A helical minibinder against a bacterial response regulator domain

The starting design was a 63-residue minibinder that laid two helices, joined by a loop, against a bacterial response regulatory domain-containing protein.

Target sequence: METSPKSILIIDDEEAIVLLLTTIFGLYGYTSHSCTQPLHAFRMAEELKPDLIILDIAMPEKDGYEICVELKASPSTRNIPIIMLTALALNQDRRKGLEAGADGFVFKPFDPQVVMAEIGRLLS

Starting binder sequence: MSEEERREEREREERRLAVIEQLIKSMPMLDKFLASKPLSEEQRRKVVRMMRRAEEVIEKAMQ

Co-folded model of the target and the binder:
Amino acid sequence: METSPKSILIIDDEEAIVLLLTTIFGLYGYTSHSCTQPLHAFRMAEELKPDLIILDIAMPEKDGYEICVELKASPSTRNIPIIMLTALALNQDRRKGLEAGADGFVFKPFDPQVVMAEIGRLLS
Amino acid sequence: MSEEERREEREREERRLAVIEQLIKSMPMLDKFLASKPLSEEQRRKVVRMMRRAEEVIEKAMQ
Repeated sequence: METSPKSILIIDDEEAIVLLLTTIFGLYGYTSHSCTQPLHAFRMAEELKPDLIILDIAMPEKDGYEICVELKASPSTRNIPIIMLTALALNQDRRKGLEAGADGFVFKPFDPQVVMAEIGRLLS
Repeated sequence: MSEEERREEREREERRLAVIEQLIKSMPMLDKFLASKPLSEEQRRKVVRMMRRAEEVIEKAMQ
């Protein structure tokens, strides 16, 4: 019996980055869903119940730390691993992300292989 | 132009450049998939589409 592929929800308002990640994840055998509207991120995660979330930090309207806090506060989503993508001054962003409950971090501009390794670690 | 408007313009430009840098960094991996891996027709189309989109974004930034 074949199993369903693991699913990844990408929360990032940059459509080109979403397309890039979706393409790479598909090549590695994952199914992707995307959310380019950060205000809808929690509801999408709750409805989709993805196996992992890729979450950009610096988005207009609602930053990724706020979304991470919401996801980790809800019983329906708190167990979903979250990898944050960060482009900012690194020690402060990493500390804030850990306080918000993030499970992994990848620095932008990222090497796609680093992202895939972090996904493999968290889904293993 | 006000200081706030200048700051907002710089932030937009920084985000645009960050996207371009990310796309450039990622292209060698996509090229490797096209050249060396047996891809389904659907997978190949998706990689080609991604590479064309990346080229469009980069070219617009260079104008």

The structures here are models, and every statement about binding is a prediction drawn from a modelled interface, with nothing measured.

The binder's first helix ran from the target's loops onto its helical surface. Binder V19 sat against target E14 and I17. Binder Q22 touched target I17, P109 and F110 and hydrogen-bonded to the F110 backbone, while binder E21 lay on target P109 and binder K25 along target P109, F110 and D111. Further on, binder S26 met target L20, binder M29 met target Y28 and P112, and binder F33 covered target L27 and Y28.

From the second helix, binder Q43 and V47 rested on target L27, binder M50 on target L19, L20 and T23, and binder R53 on target L19. Each trial mutated the best binder so far, the reference, and was compared with it.

The first trial, L39F, was likely to be detrimental to binding relative to the reference. In the binder's loop, leucine had only grazed target L27, and phenylalanine made fuller contact. Binder V47 also gained target T23, but binder M29 lost target Y28. The larger ring may have won local packing at the expense of the fit elsewhere.

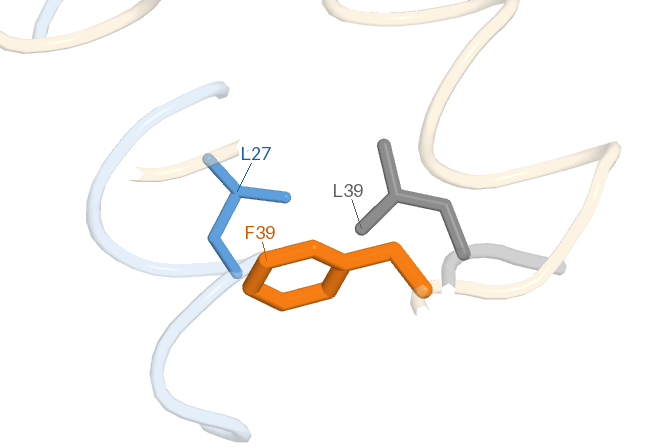
L39F beside target L27, with the old side chain in gray, the new one in orange and target residues in blue. Here and below, any dashes link polar atoms that lie close in one sampled model; the description keeps to bonds found in a majority of the models.

In the variant combining V19T and V47I, predicted recognition of the target was poorer. Threonine kept valine's contacts with target E14 and I17, isoleucine stayed on target L27, and binder L23 picked up target A16. These contacts did not explain the decline, and neither mutation could be singled out.

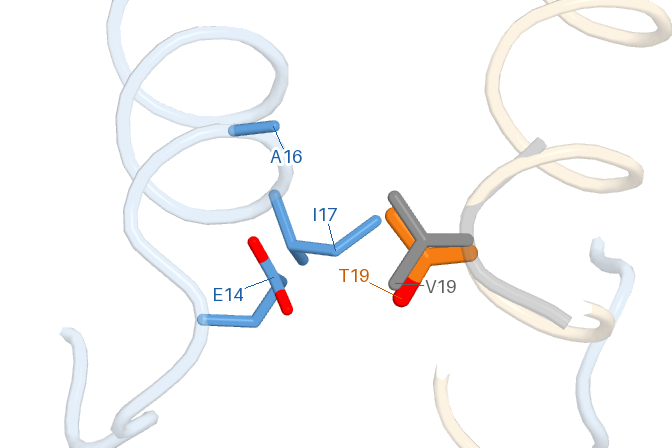
V19T with target E14, A16 and I17.

In the model, Q22W with M50H appeared to leave the binder far worse at binding. No reliable pose emerged, so there were no new contacts to read. The pair had removed both the glutamine that bonded to the backbone of target F110 and the methionine that covered target L19, L20 and T23, putting rigid rings in place of flexible chains.

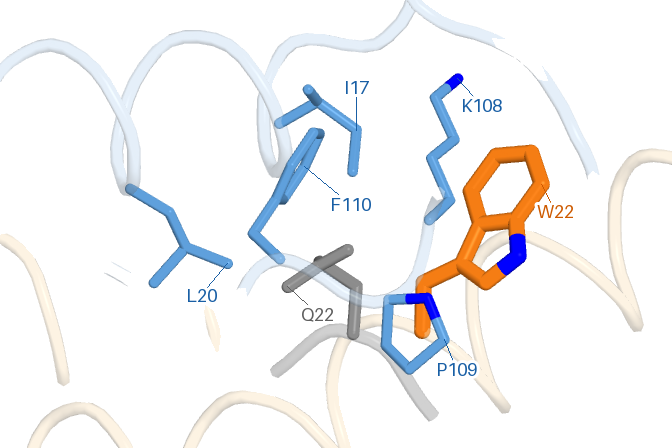
Q22W with target I17, L20, K108, P109 and F110.

All told, the variant with Q22W alone was predicted to bind much more weakly. Tryptophan touched target I17 and K108 but gave up P109, F110 and the backbone hydrogen bond. Binder K25 lost target F110 and D111, and binder S26 lost target L20. New contacts, from binder L23 and V57 to target A16 and from binder L30 to target I24, did not compensate. The indole was probably too large to sit where glutamine had, and it was enough to do the damage without M50H.

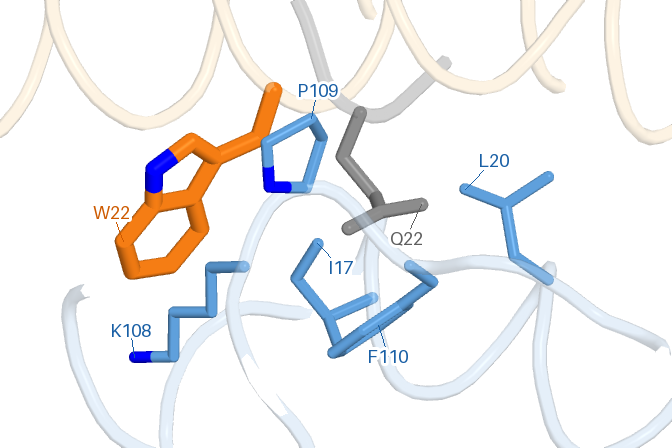
Q22W as a single mutation, with target I17, L20, K108, P109 and F110.

When V19R was introduced, the prediction was much looser binding. Arginine left valine's place on target E14 and I17 and formed salt bridges with target D12, D13 and D56, although this brought it near the like charge of target K108. The pose shifted. Binder Q22 lost target I17, P109 and its bond to the F110 backbone, which binder S26 now bonded to instead, while Q22 moved onto target K108 and binder L23 onto target A16. The salt bridges seemed a poor exchange for the original seating of the helix.

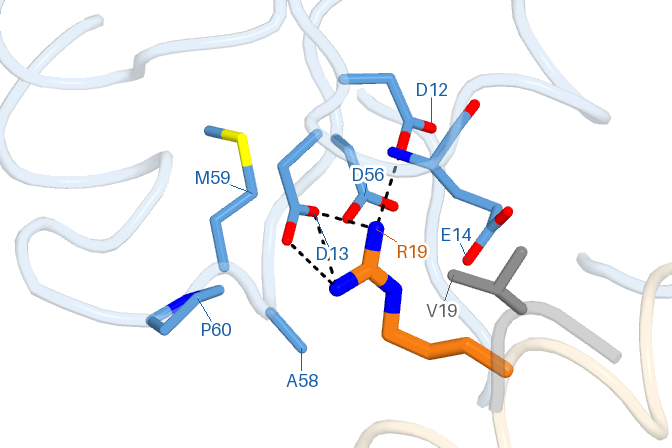
V19R, with the old binder laid onto the new pose, among target D12, D13, E14, D56, A58, M59 and P60.

V19H was likely to be strongly detrimental to binding. The model could not place this variant with confidence. Valine had offered a compact nonpolar surface to target I17 and the side of E14, and histidine, like arginine, is larger and more polar, which may be why neither suited the site.

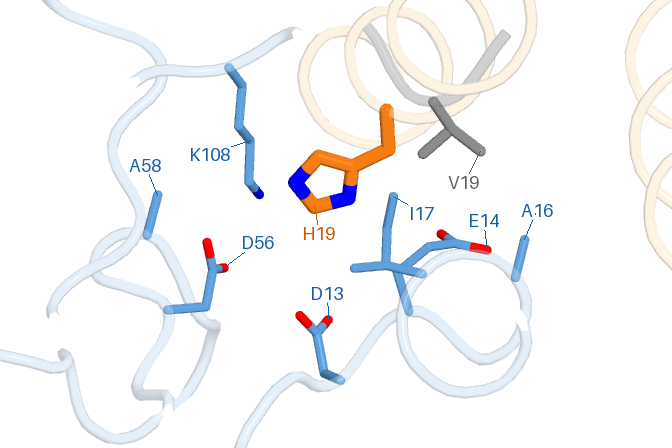
V19H with target D13, E14, A16, I17, D56, A58 and K108.

In the A18I variant, predicted recognition of the target was better. Alanine, on the first helix, had made no consistent contact, whereas isoleucine reached target K108. Lysine has a long hydrocarbon stem beneath its charge, and a branched nonpolar side chain could plausibly rest on it, extending the interface. A18I was carried forward into the reference.

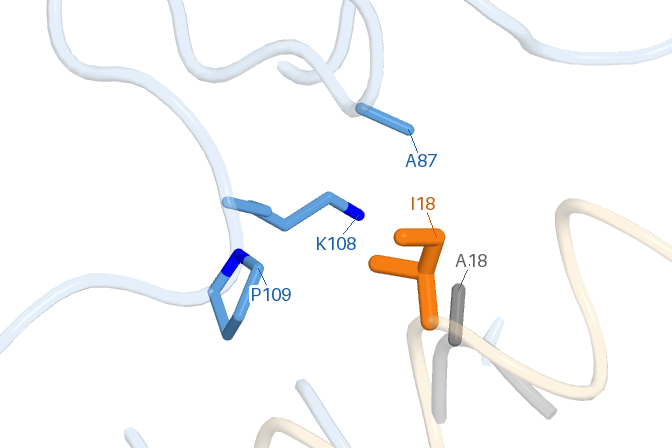
A18I with target A87, K108 and P109.

In the model, R15Y with V19Y appeared to make the binder much worse at binding. Binder R15 had just brushed target A58, and binder V19 had sat on target E14 and I17, but the double mutant had no dependable pose. The result fitted the poor showing of large residues at binder position 19, though a share for R15Y could not be excluded.

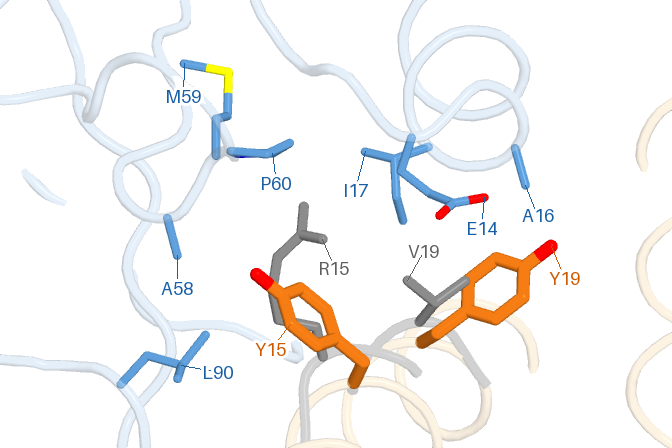
V19Y and R15Y with target E14, A16, I17, A58, M59, P60 and L90.

Overall, the variant with R15N and K25W was expected to bind more weakly. Asparagine lost the arginine's faint touch on target A58. Lysine had lain along target P109, F110 and D111, but tryptophan found no stable contact, and binder M29 lost target Y28. A broad ring may have been unable to follow that loop as a slender chain could, although the two mutations were not tested apart.

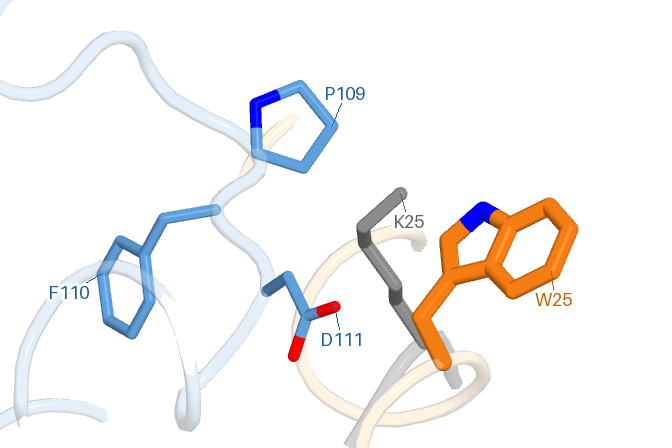
K25W with target P109, F110 and D111.

Introducing M50R gave much looser predicted binding. The complex could no longer be modelled with confidence. Methionine had covered the largely nonpolar patch of target L19, L20 and T23, where burying an arginine's charge would probably be costly. The earlier variant containing M50H was consistent with that reading, but was confounded by Q22W.

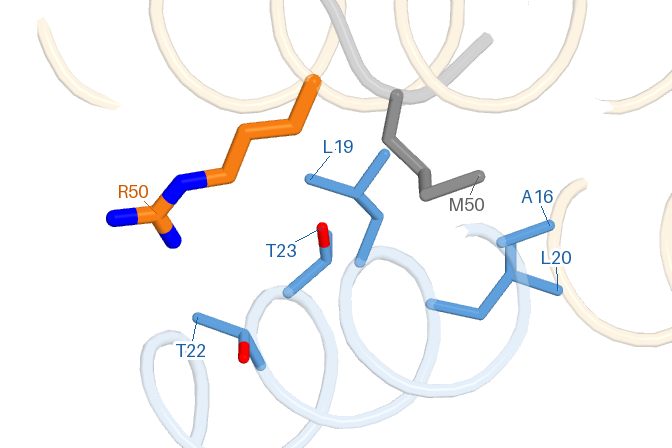
M50R with target A16, L19, L20, T22 and T23.

Together, E21Y and V47M were likely to be highly detrimental to binding. Tyrosine still lay on target P109 and methionine on target L27, and the only loss was between binder K25 and target F110. So small a change in contacts did not account for so large a drop. Both enlargements of binder V47 had now fared badly, but each had come with a second mutation.

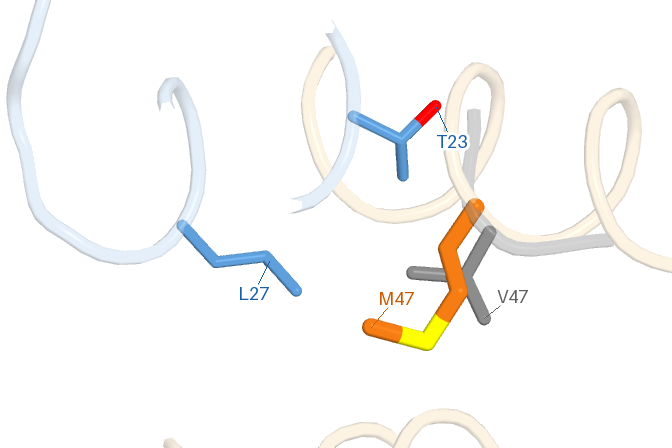
V47M with target T23 and L27.

In the variant carrying Q22T and K25I, predicted recognition was better. Threonine gave up target P109 but kept I17, F110 and the hydrogen bond to the F110 backbone. Isoleucine retained only D111 from the lysine's stretch of target loop. Meanwhile binder I18 gained target P109, binder S26 gained target P112, and binder M29 gained target Q113. The shorter side chains may have let the helix settle closer to the loop, though the credit belonged to the pair. Both joined A18I in the reference.

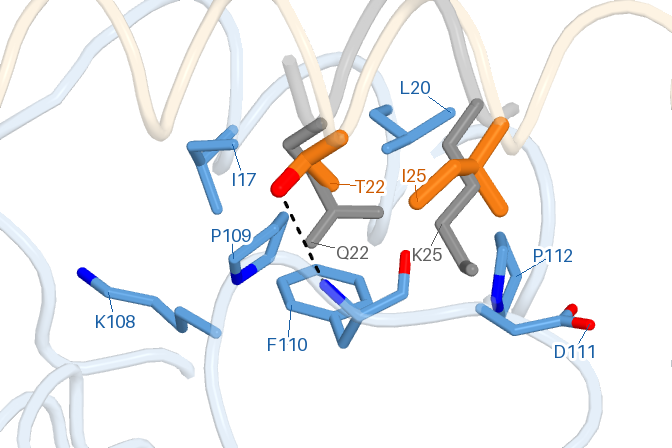
Q22T and K25I with target I17, L20, K108, P109, F110, D111 and P112.

In the model, I25R appeared to leave the binder no better or worse at binding. Arginine traded isoleucine's contact with target D111 for packing on target P109 and a hydrogen bond to its backbone. The exchange was apparently even, suggesting that this position did not depend on a short or nonpolar residue. The reference kept I25.

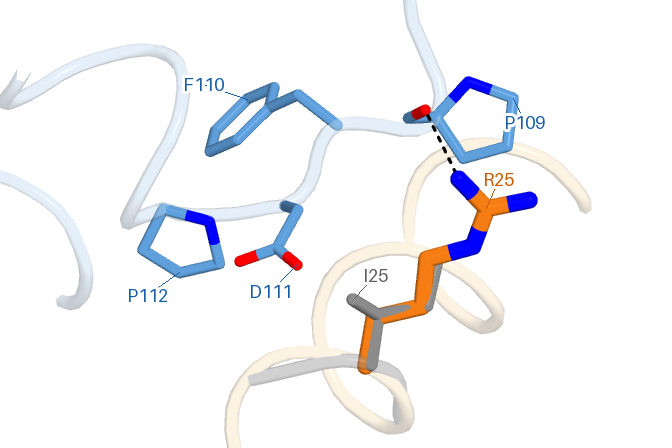
I25R with target P109, F110, D111 and P112.

On balance, the variant with I25R and M29L was predicted to bind about as well as the reference. Arginine again packed against target P109 and bonded to its backbone. Binder M29 had by now been touching target I24, Y28, P112 and Q113, and leucine held all of these but Y28. As I25R alone had been neutral, leucine looked like an adequate nonpolar substitute here. Neither mutation was kept.

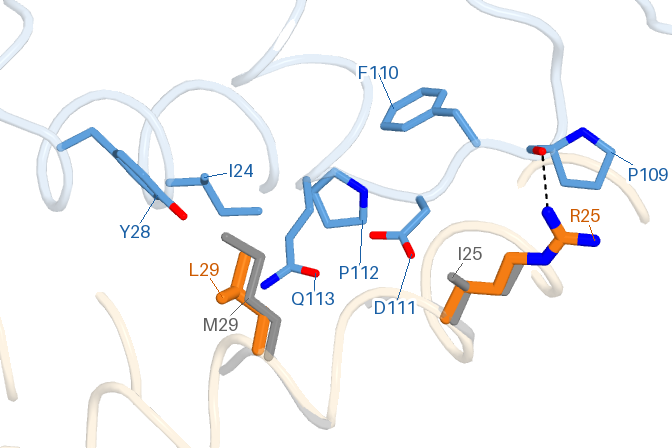
M29L and I25R with target I24, Y28, P109, F110, D111, P112 and Q113.

With K32R introduced, predicted binding held steady. Lysine had made no lasting contact from this part of the first helix, and arginine only skimmed target Q113. Exchanging one positive side chain for another at the rim presumably changed little, and the reference stayed as it was.

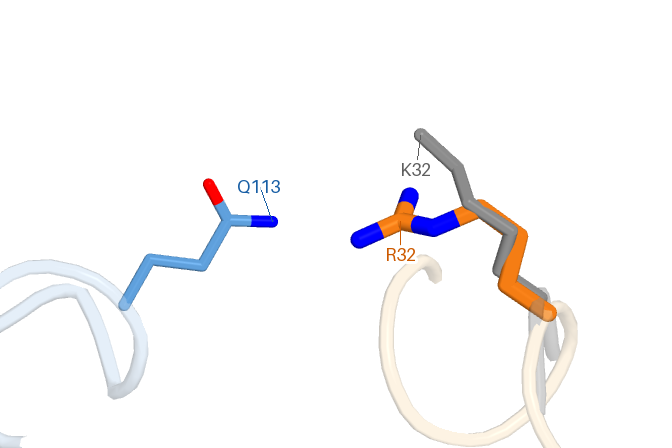
K32R with target Q113.

L23F with L30I was likely to be severely detrimental to binding. Phenylalanine kept the leucine's contact with target L20 and added A16. Binder L30 had lightly touched target L20 and I24, and isoleucine packed more fully on I24, which binder M29 lost. Binder Q43 gained a hydrogen bond to the backbone of target G26. Crowding between the helices was possible, but the contacts neither explained the size of the drop nor pointed to one mutation.

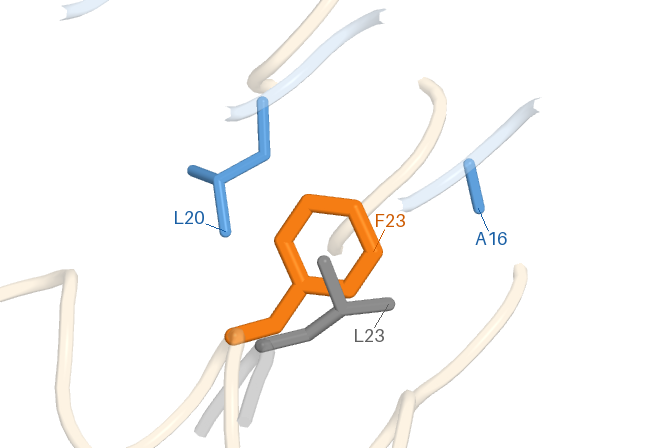
L23F with target A16 and L20.

The best design overall carried A18I, Q22T and K25I. It was predicted to bind better than the starting design, with a confidently modelled interface.

Final binder sequence: MSEEERREEREREERRLIVIETLIISMPMLDKFLASKPLSEEQRRKVVRMMRRAEEVIEKAMQ

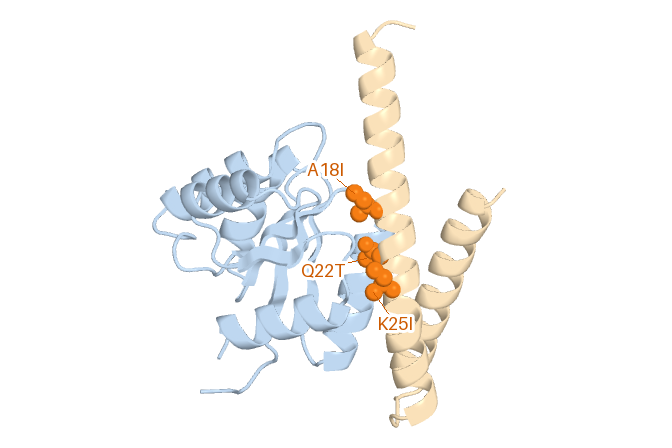
The final complex, with the target in pale blue, the binder in pale orange and side chains that differ from the start as orange spheres.

For this target, the predictions favor compact side chains along the binder's first helix: isoleucine at 18 against target K108 and P109, valine at 19 against target E14 and I17, and a modest polar residue at 22 that can hydrogen-bond to the backbone of target F110. They also favor methionine at binder position 50, over target L19, L20 and T23. The rest of the nonpolar surface was covered by binder L23 on target L20, binder M29 around target I24, Y28 and P112, and binder F33 and V47 on target L27, although their separate contributions were not established. There was latitude in the binder for isoleucine or arginine at 25, methionine or leucine at 29, and lysine or arginine at 32.

The predictions argue against large or charged residues at binder position 19, even with target aspartates in reach, and against tryptophan at 22, arginine at 50 and phenylalanine at 39. Every variant that added an aromatic ring fared worse, though often alongside another mutation. Extra contacts alone were a poor guide, and the favored designs were those that added packing on the target's K108 to Q113 stretch while keeping the bond to its F110 backbone.